# Fitting a nanobody to a strand surface of acetyl-CoA synthetase

How does a binder grip a surface built largely from small side chains? This site on acetyl-CoA synthetase offers strands rich in valine, threonine and serine, along with prolines, two lysines and a loop tryptophan. A nanobody has to cover the nonpolar patches while leaving charges and backbone groups with partners, whether protein or water.

Target sequence: MPSASSGPCRAGHAEVSVSPGDPVRRRLCVRPGAVVTLVLRPRMDDKRWTGVVSSAPALVAPSEWGLDADGTAHATLRCAGTRGGTAKVTVVAKAPDVAGAARPAFTLDVDVVPYAQQG

Starting nanobody: DVQLVESGGGLVQAGGSLGLSCAASGTNFRVFLVGWYRQAPGKQREMVATSNVQLPPRYADSAKGRFTISRDNAKNTVYLQMNSLKPEDTAVYYCNYLVFVTDDYLPDYWGQGTQVTVSS

Computed backbone of the complex, before any changes:
Amino acid sequence: MPSASSGPCRAGHAEVSVSPGDPVRRRLCVRPGAVVTLVLRPRMDDKRWTGVVSSAPALVAPSEWGLDADGTAHATLRCAGTRGGTAKVTVVAKAPDVAGAARPAFTLDVDVVPYAQQG
Amino acid sequence: DVQLVESGGGLVQAGGSLGLSCAASGTNFRVFLVGWYRQAPGKQREMVATSNVQLPPRYADSAKGRFTISRDNAKNTVYLQMNSLKPEDTAVYYCNYLVFVTDDYLPDYWGQGTQVTVSS
């Protein structure tokens, strides 16, 4: 029988790339144990990618964050939580070393869907 | 609003150590990024160390191996342990909190600074 969980949920490693002009909010379905690499291309404005935060780090935890010389940011998200759930992963951008508030500049909604639904 | 109080600065001989602290108080907010910056006379303010609540800390090259940032989230306090101090570390040190006040608004707050002077 085809599995009810055979839809778009990613297992293992997945990559999400964000370029200027792309939607600022996206959704991803993953299985527990997935590792998501988030790659954010340099912004077209004066702001730089500054960091990442998860609304539910027990479910989706940032484990790496880096910024390349060209302004590309990389984040690694480790998806756990055998009970499943949803985490909102927010990436923030800020003008360097100037006064002014940082802003959320990209959001990834991550749904962690347990394998138990395959049963 | 968020108010920051730095402490721990002072005069120390080269090779010595100092610990800085920065306590944040105010209405409900969620910390996104905290850090220590410094400004020496005639120079621009530069990052020394930063800490995201969910990731390992990051350090300026000049601080690596000598300085350690740490946090106590329950007390909303960030620390900077400075070891093996050099005259070049002489500066006013500022703490910075970048916080979510709403989901869409992340103001940053700066302390008034604490002087660190390292004599030879």
């Amino acid at each position: 029988m085809p599995s009810a969980s055979s839809g778009p949920c990613r297992a293992g490693h997945a990559e999400v790339s964000v370029s200027p002009g792309d939607p600022v909010r996206r959704r991803l379905c993953v299985r527990p144990g997935a590792v998501v690499t988030l790659v954010l291309r340099p912004r077209m404005d004066d702001k730089r990618w500054t960091g990442v935060v998860s609304s539910a780090p027990a479910l989706v935890a940032p484990s790496e964050w880096g910024l390349d010389a060209d302004g590309t940011a990389h984040a690694t998200l480790r998806c756990a939580g055998t009970r499943g759930g949803t985490a909102k992963v927010t990436v923030v951008a800020k003008a360097p070393d100037v006064a002014g508030a940082a802003r959320p500049a990209f959001t990834l909604d991550v749904d962690v869907v347990p394998y138990a639904q395959q049963g | 609003d968020v108010q920051l109080v730095e402490s721990g600065g002072g005069l120390v001989q080269a090779g010595g150590s100092l610990g800085l602290s920065c306590a944040a108080s105010g209405t409900n907010f969620r910390v996104f990024l905290v850090g220590w910056y410094r400004q020496a006379p005639g120079k621009q303010r530069e990052m020394v160390a930063t800490s995201n609540v969910q990731l390992p800390p990051r350090y300026a090259d000049s601080a690596k191996g000598r300085f350690t940032i740490s946090r106590d989230n329950a007390k909303n306090t960030v620390y900077l342990q400075m070891n093996s101090l050099k005259p070049e570390d002489t500066a006013v040190y500022y703490c910075n909190y970048l916080v979510f006040v709403t989901d869409d608004y992340l103001p940053d707050y700066w302390g008034q600074g604490t002087q660190v002077t390292v004599s030879s």

All structures and binding effects here come from computational prediction rather than experiment. Residues are numbered sequentially along each chain, with no antibody scheme. Each round makes several swaps in the current lead, initially the starting nanobody, and is judged against it.

## CDR1 and CDR3 across the strands

Q: Round 1 makes F32L, R58Q, D104V and P107R. Binder Phe32 covers target Gly51, Val52, Val53 and Val92, while binder Arg58, Asp104 and Pro107 graze target Trp65, Pro104 and Ala101, respectively. Is binding lost?

A: Yes, predicted binding declines sharply, and no reliable bound arrangement emerges. Leucine may cover the strands less well than a flat ring, but four swaps share the blame.

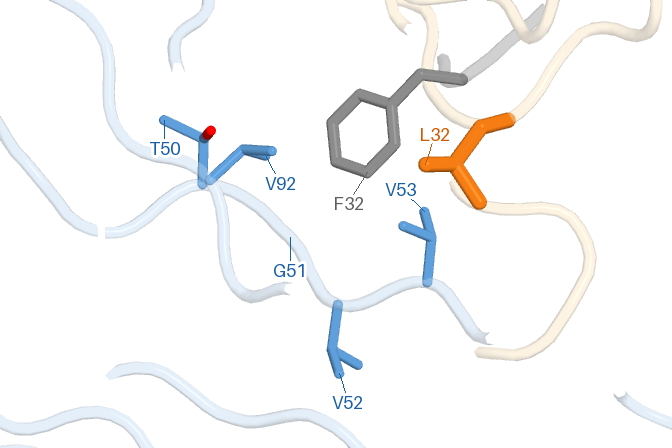
F32L beside target Gly51, Val52, Val53 and Val92, with the old side chain gray, the new one orange and target residues blue. Here and below, any dashes link polar atoms that lie close in one sampled model; the text follows the consensus of the predictions, so the two can differ.

Q: Round 2 pairs F32W, on that same patch, with Y105S, where binder tyrosine brushes target Ala101. Does this sacrifice binding strength?

A: Yes, much of the computed strength goes, and the binder's placement is uncertain. Tryptophan keeps an aromatic face but may be too large here.

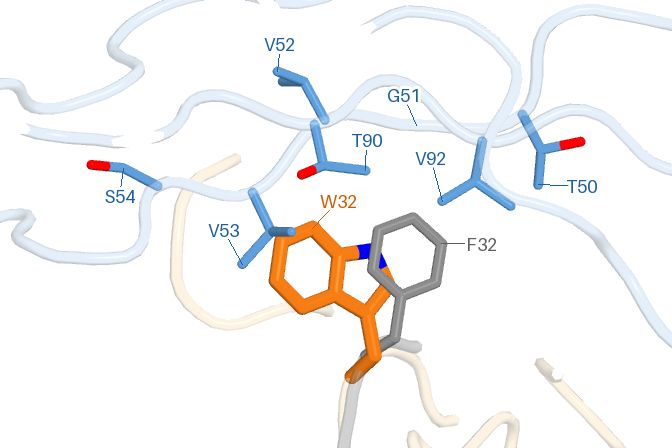
F32W overlaid on the earlier design's pose, near target Gly51, Val53, Thr90 and Val92.

Q: Round 3 brings R58Q, V99L, V101I and D103E. Binder Arg58 grazes target Trp65, neither valine has a steady contact, and binder Asp103 forms a salt bridge with target Lys88. Is the binder improved?

A: It appears not; predicted binding worsens. Glutamate preserves the negative charge, and without a dependable structure the cause remains open.

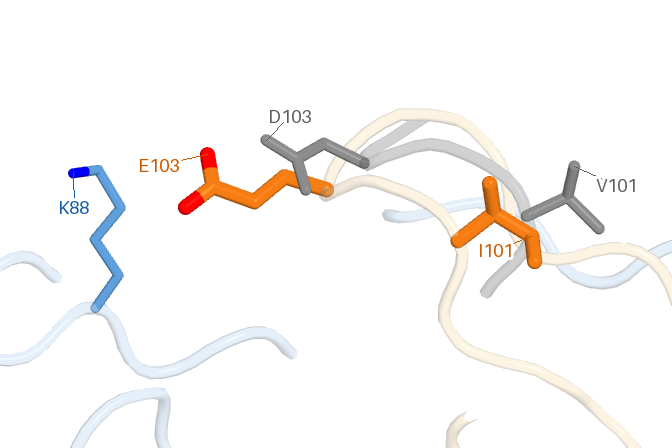
D103E and V101I, shown with target Lys88.

Q: Round 4 tries F32I and Y105W, replacing the binder's ring over the target valines and its tyrosine near target Ala101. Would that hurt how it sticks?

A: Yes, it is predicted to hurt badly, leaving no settled pose. Branched isoleucine may fit poorly where a ring lies flat, although the added tryptophan could also matter.

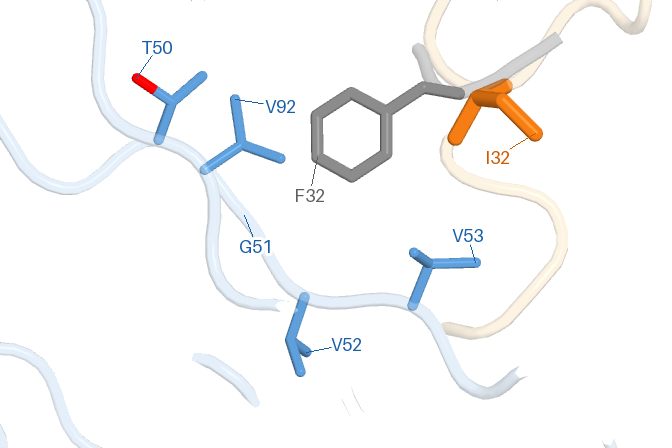
F32I overlaid on the earlier design's pose, with target Gly51, Val52, Val53 and Val92.

## CDR2 and the neighboring loops

Q: Round 5 combines L33F, N52L, D104G and D108N. Binder Leu33 and Asp104 skim target Thr50 and Pro104. Binder Asn52 hydrogen-bonds to the backbone of target Val52, and binder Asp108 pairs with target Lys94. Good idea or bad idea for binding?

A: Bad idea, by the prediction; binding drops and the pose is unclear. Giving up both a hydrogen bond and a salt bridge may contribute, but neither is tested alone.

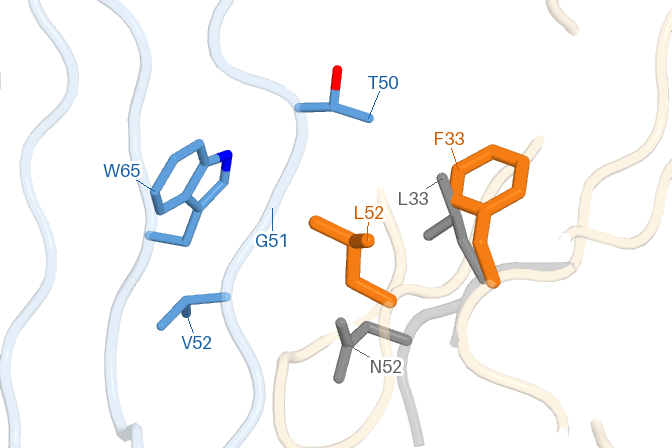
N52L and L33F overlaid on the earlier design's pose, near target Thr50, Gly51, Val52 and Trp65.

Q: Round 6 makes N52V and R58H, replacing the binder asparagine bonded to the target backbone and the arginine grazing target Trp65. Is binding lost?

A: No, the prediction shows a large gain, and this becomes the current lead. Binder Val52 lightly touches target Thr50, Gly51 and Val52, while binder His58 makes no steady contact. Binder Leu55 picks up target Val52 and leaves target Ser63 and Glu64. A compact nonpolar residue may cost less to shield from water than asparagine, but these modest contacts do not explain so large a gain or show which swap causes it.

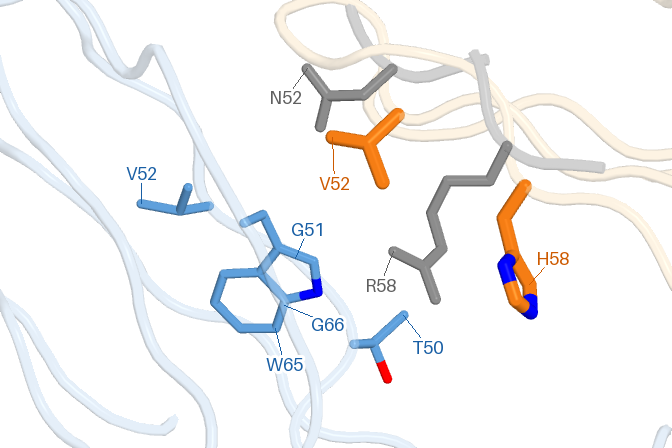
N52V and R58H with target Thr50, Gly51, Val52 and Trp65.

Q: Round 7 adds L55I, L98F, D104F and Y105F. Binder Leu55 rests on target Val52 and Trp65, and binder Leu98 on target Ala102. Binder Asp104 skims target Pro104, while binder Tyr105 now has no steady partner. Is strength sacrificed?

A: Yes, modelled strength falls steeply, with no trustworthy pose. Three new phenylalanines in CDR3 may crowd or reshape that loop.

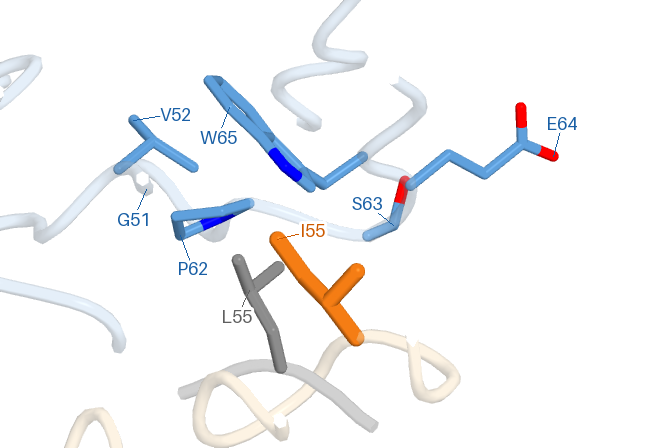
L55I among target Val52, Pro62, Ser63, Glu64 and Trp65.

Q: Round 8 changes the same binder leucines through L55W, against target Val52 and Trp65, and L98E, against target Ala102. Is this an improvement?

A: It appears not; computed binding is far worse, and no clear docking emerges. Tryptophan may be too bulky, and glutamate would put a charge against a methyl group that cannot compensate for it.

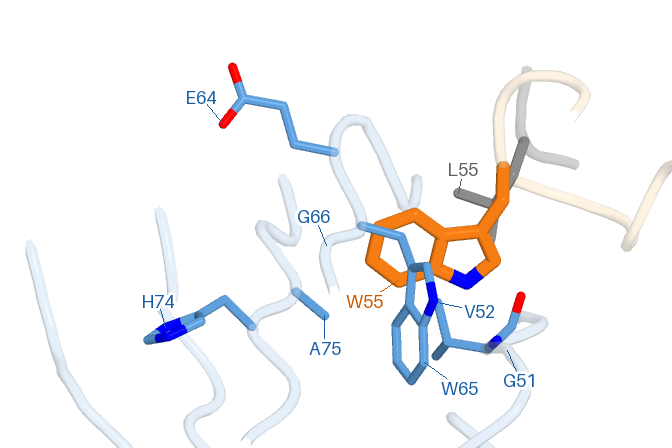
L55W overlaid on the earlier design's pose, near target Val52, Glu64 and Trp65.

## The nonpolar patches and the target's lysines

Q: Round 9 couples F32Y with D103E. Binder Phe32 lies over target Gly51, Val53 and Val92, and binder Asp103 pairs with target Lys88. Would these swaps hurt?

A: Yes, they are expected to hurt greatly, and the binder cannot be placed reliably. Tyrosine's hydroxyl may lack a partner on this nonpolar patch, though its effect is not isolated.

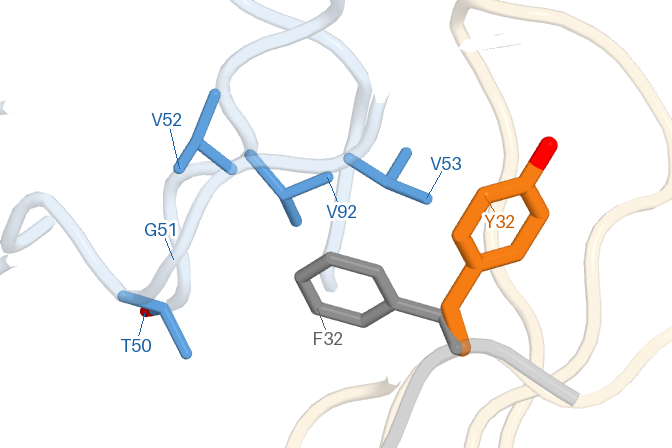
F32Y overlaid on the earlier design's pose, beside target Gly51, Val53 and Val92.

Q: Round 10 offers L55F and D108V. Binder Leu55 sits against target Val52 and Trp65, while binder Asp108 now only brushes target Lys94 and Val98. Good idea or bad?

A: Bad idea; predicted binding drops a long way. Binder Phe55 reaches target Val52, Pro62, Glu64 and Trp65, and binder Val108 has no steady contact. Wider contact need not mean better fit: the ring may sit awkwardly, or losing an acid near lysine may be costly.

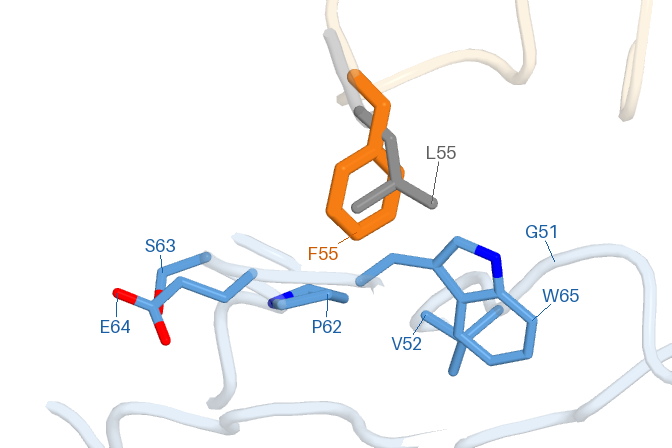
L55F with target Val52, Pro62, Glu64 and Trp65.

Q: Round 11 makes F100W, D103L, Y105N and D108V. Binder Phe100 meets target Val53, and binder Asp103 pairs with target Lys88. Binder Tyr105 lacks a steady partner, and binder Asp108 skims target Lys94 and Val98. Is binding lost?

A: Yes, computed binding declines severely. Binder Trp100 keeps target Val53, but binder Leu103 merely grazes target Pro104. Binder Asn105 brushes target Ala101 and Ala102, binder Val108 leans on target Lys94, and binder Phe32 and Leu55 broaden their contacts. The extra packing may fail to repay the missing salt bridge.

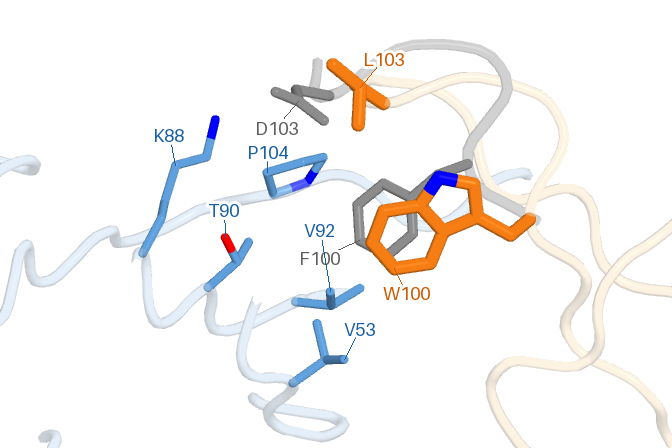
F100W and D103L with target Val53, Lys88 and Pro104.

Q: Round 12 tries D104V and L106F. Binder Asp104 just reaches target Pro104, whereas binder Leu106 nestles among target Val92, Ala102 and Pro104. Does this sacrifice strength?

A: Yes, the predicted sacrifice is large, and the pose is unresolved. A rigid ring may not fit the space that leucine occupies.

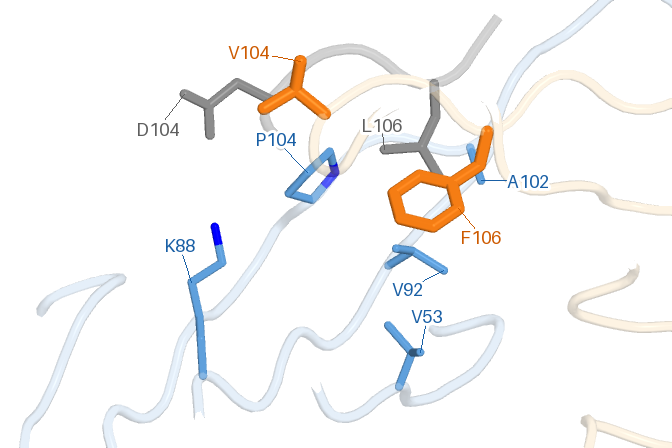
L106F and D104V near target Val92, Ala102 and Pro104.

Q: Round 13 introduces V52P and F100Y. Binder Val52 skims target Thr50, Gly51 and Val52, and binder Phe100 presses on target Val53. Is the binder improved?

A: It appears not; modelled binding worsens. Binder Pro52 has no steady contact, binder Tyr100 only grazes target Val53, and the salt bridge to target Lys88 disappears. Binder Leu55 trades target Val52 for Ser63 and Glu64, while binder Tyr105 gains target Ala101. Such scattered changes suggest that the loops shift.

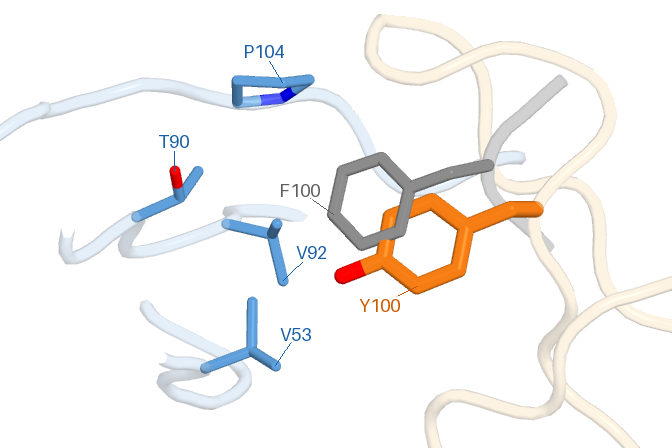
F100Y beside target Val53, Thr90, Val92 and Pro104.

Q: Round 14 makes L33M and D103E. Binder Leu33 lightly touches target Thr50, and binder Asp103 holds the salt bridge to target Lys88. Would this hurt how the binder sticks?

A: No, it is actually predicted to help, and both swaps join the current lead. Binder Met33 settles against target Thr50, and binder Glu103 keeps the bridge. Binder Phe32, Leu98 and Tyr105 gain target Val52, Lys94 and Ala101, respectively, while binder Leu55 loses target Val52. Flexible methionine may reach the surface more easily. The result also suggests that the losses in rounds 3 and 9 owe more to the swaps accompanying D103E.

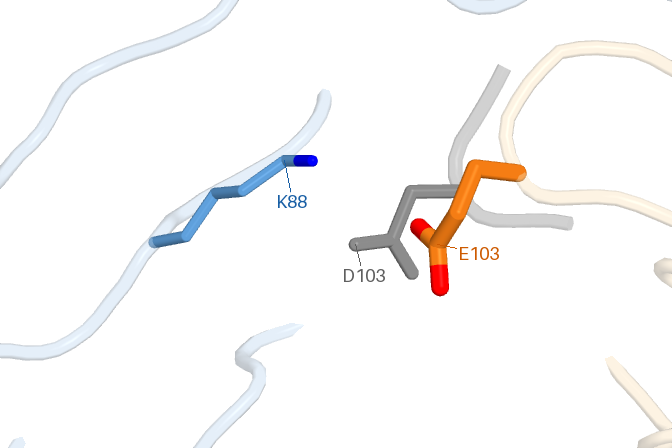
D103E with target Lys88.

## Around target Ser54 and Trp65

Q: Round 15 brings N28I, R30Q, P56S and P107R. Binder Asn28 has no steady contact, while binder Arg30, Pro56 and Pro107 graze target Val53, Ser63 and Ala101, respectively. Good idea or bad?

A: Good idea; predicted affinity rises, and all four swaps carry forward. Binder Gln30 lies against target Val53 and hydrogen-bonds to the backbone of target Ser54, while the other new residues make no steady contact. Binder Phe32, Tyr37 and Val52 gain packing with target Thr50, Val98 and Gly51, respectively. The recent contacts with target Lys94 and Ala101 go, as does a backbone hydrogen bond between binder Leu106 and target Ala102. Glutamine's amide is a plausible contributor, though no variant isolates it.

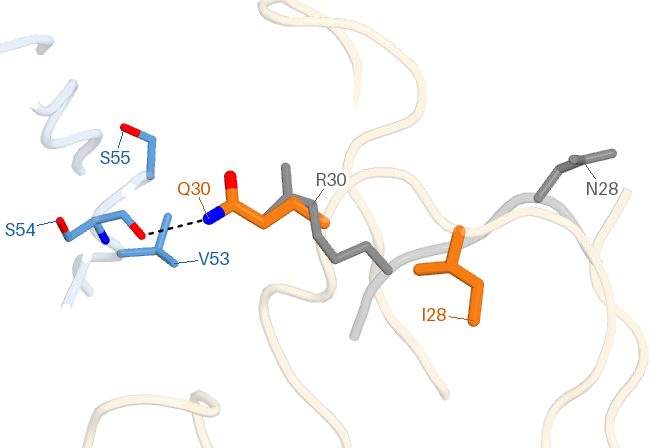
R30Q and N28I with target Val53, Ser54 and Ser55.

Q: Round 16 pairs L55I with D108G. Binder Leu55 now spans target Gly51, Val52, Pro62, Ser63 and Trp65, and binder Asp108 brushes target Gly100. Is binding lost?

A: Yes, expected binding declines. Binder Ile55 retains only target Trp65, and binder Gly108 has no steady partner. Binder Gln54 loses its packing against target Ser54, although binder Leu106 gains target Ala102. Branching closer to the backbone may spoil the fit that leucine achieves.

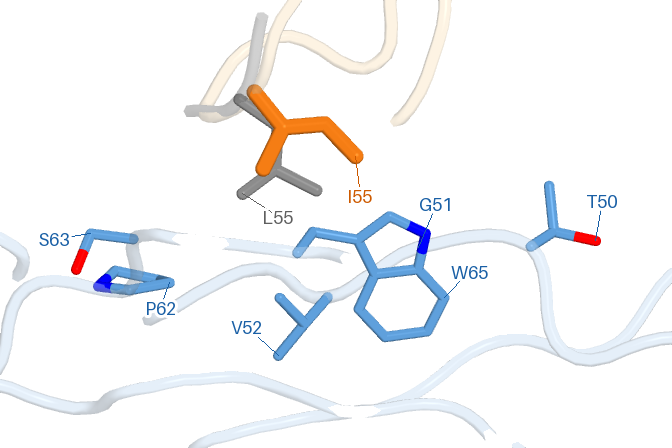
L55I with target Gly51, Val52, Pro62, Ser63 and Trp65.

Q: Round 17 combines F32R, Q54S, L98F and F100W. Binder Phe32 covers target Thr50 through Val53, plus Val92. Binder Gln54 touches target Val53, Ser54, Pro57 and Pro62 and bonds to that serine's backbone. Binder Leu98 meets target Ala102, and binder Phe100 meets target Val53, Thr90 and Pro104. Is strength sacrificed?

A: Yes, computed strength falls heavily, with no credible pose. Burying a charge, shortening a hydrogen-bonding side chain and enlarging two packed residues could each contribute.

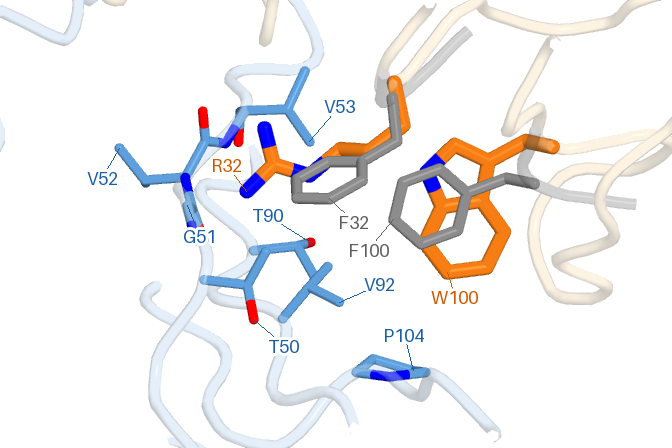
F32R and F100W overlaid on the earlier design's pose, near target Gly51, Val53, Thr90, Val92 and Pro104.

## The whole interface

The best design comes from round 15 and carries N28I, R30Q, L33M, N52V, P56S, R58H, D103E and P107R. It is predicted to bind far better than the start, with a confidently modelled interface.

Final sequence: DVQLVESGGGLVQAGGSLGLSCAASGTIFQVFMVGWYRQAPGKQREMVATSVVQLSPHYADSAKGRFTISRDNAKNTVYLQMNSLKPEDTAVYYCNYLVFVTEDYLRDYWGQGTQVTVSS

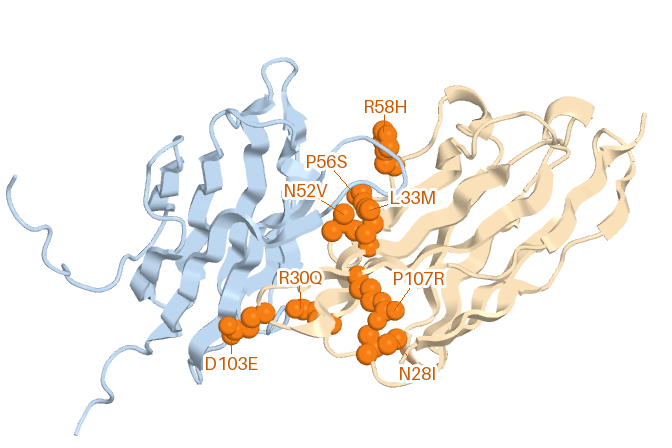
The final complex, with the target pale blue, the binder pale orange and side chains that differ from the start as orange spheres.

So what does this target want? The predictions favor closely sized nonpolar side chains: binder Phe32 and Phe100 around target Val53, binder Leu55 between target Val52 and Trp65, binder Leu98 on target Ala102, and binder Leu106 against target Val92 and Pro104. The binder's framework residues Tyr37 and Trp110 cover target Val98.

For polar contacts, they favor binder Gln30 and Gln54 bonding to the backbone of target Ser54, and an acid at binder position 103 facing target Lys88. Compact valine at binder position 52 and flexible methionine at 33 also accompany gains, each alongside another swap.

The predictions discourage replacing binder Phe32 or Leu55, enlarging the binder's residues at 98, 100 and 106, or removing its acids at 103 and 108. Every round that does so fares worse, although always with other swaps present. They favor keeping that core and making changes where the binder only grazes the target.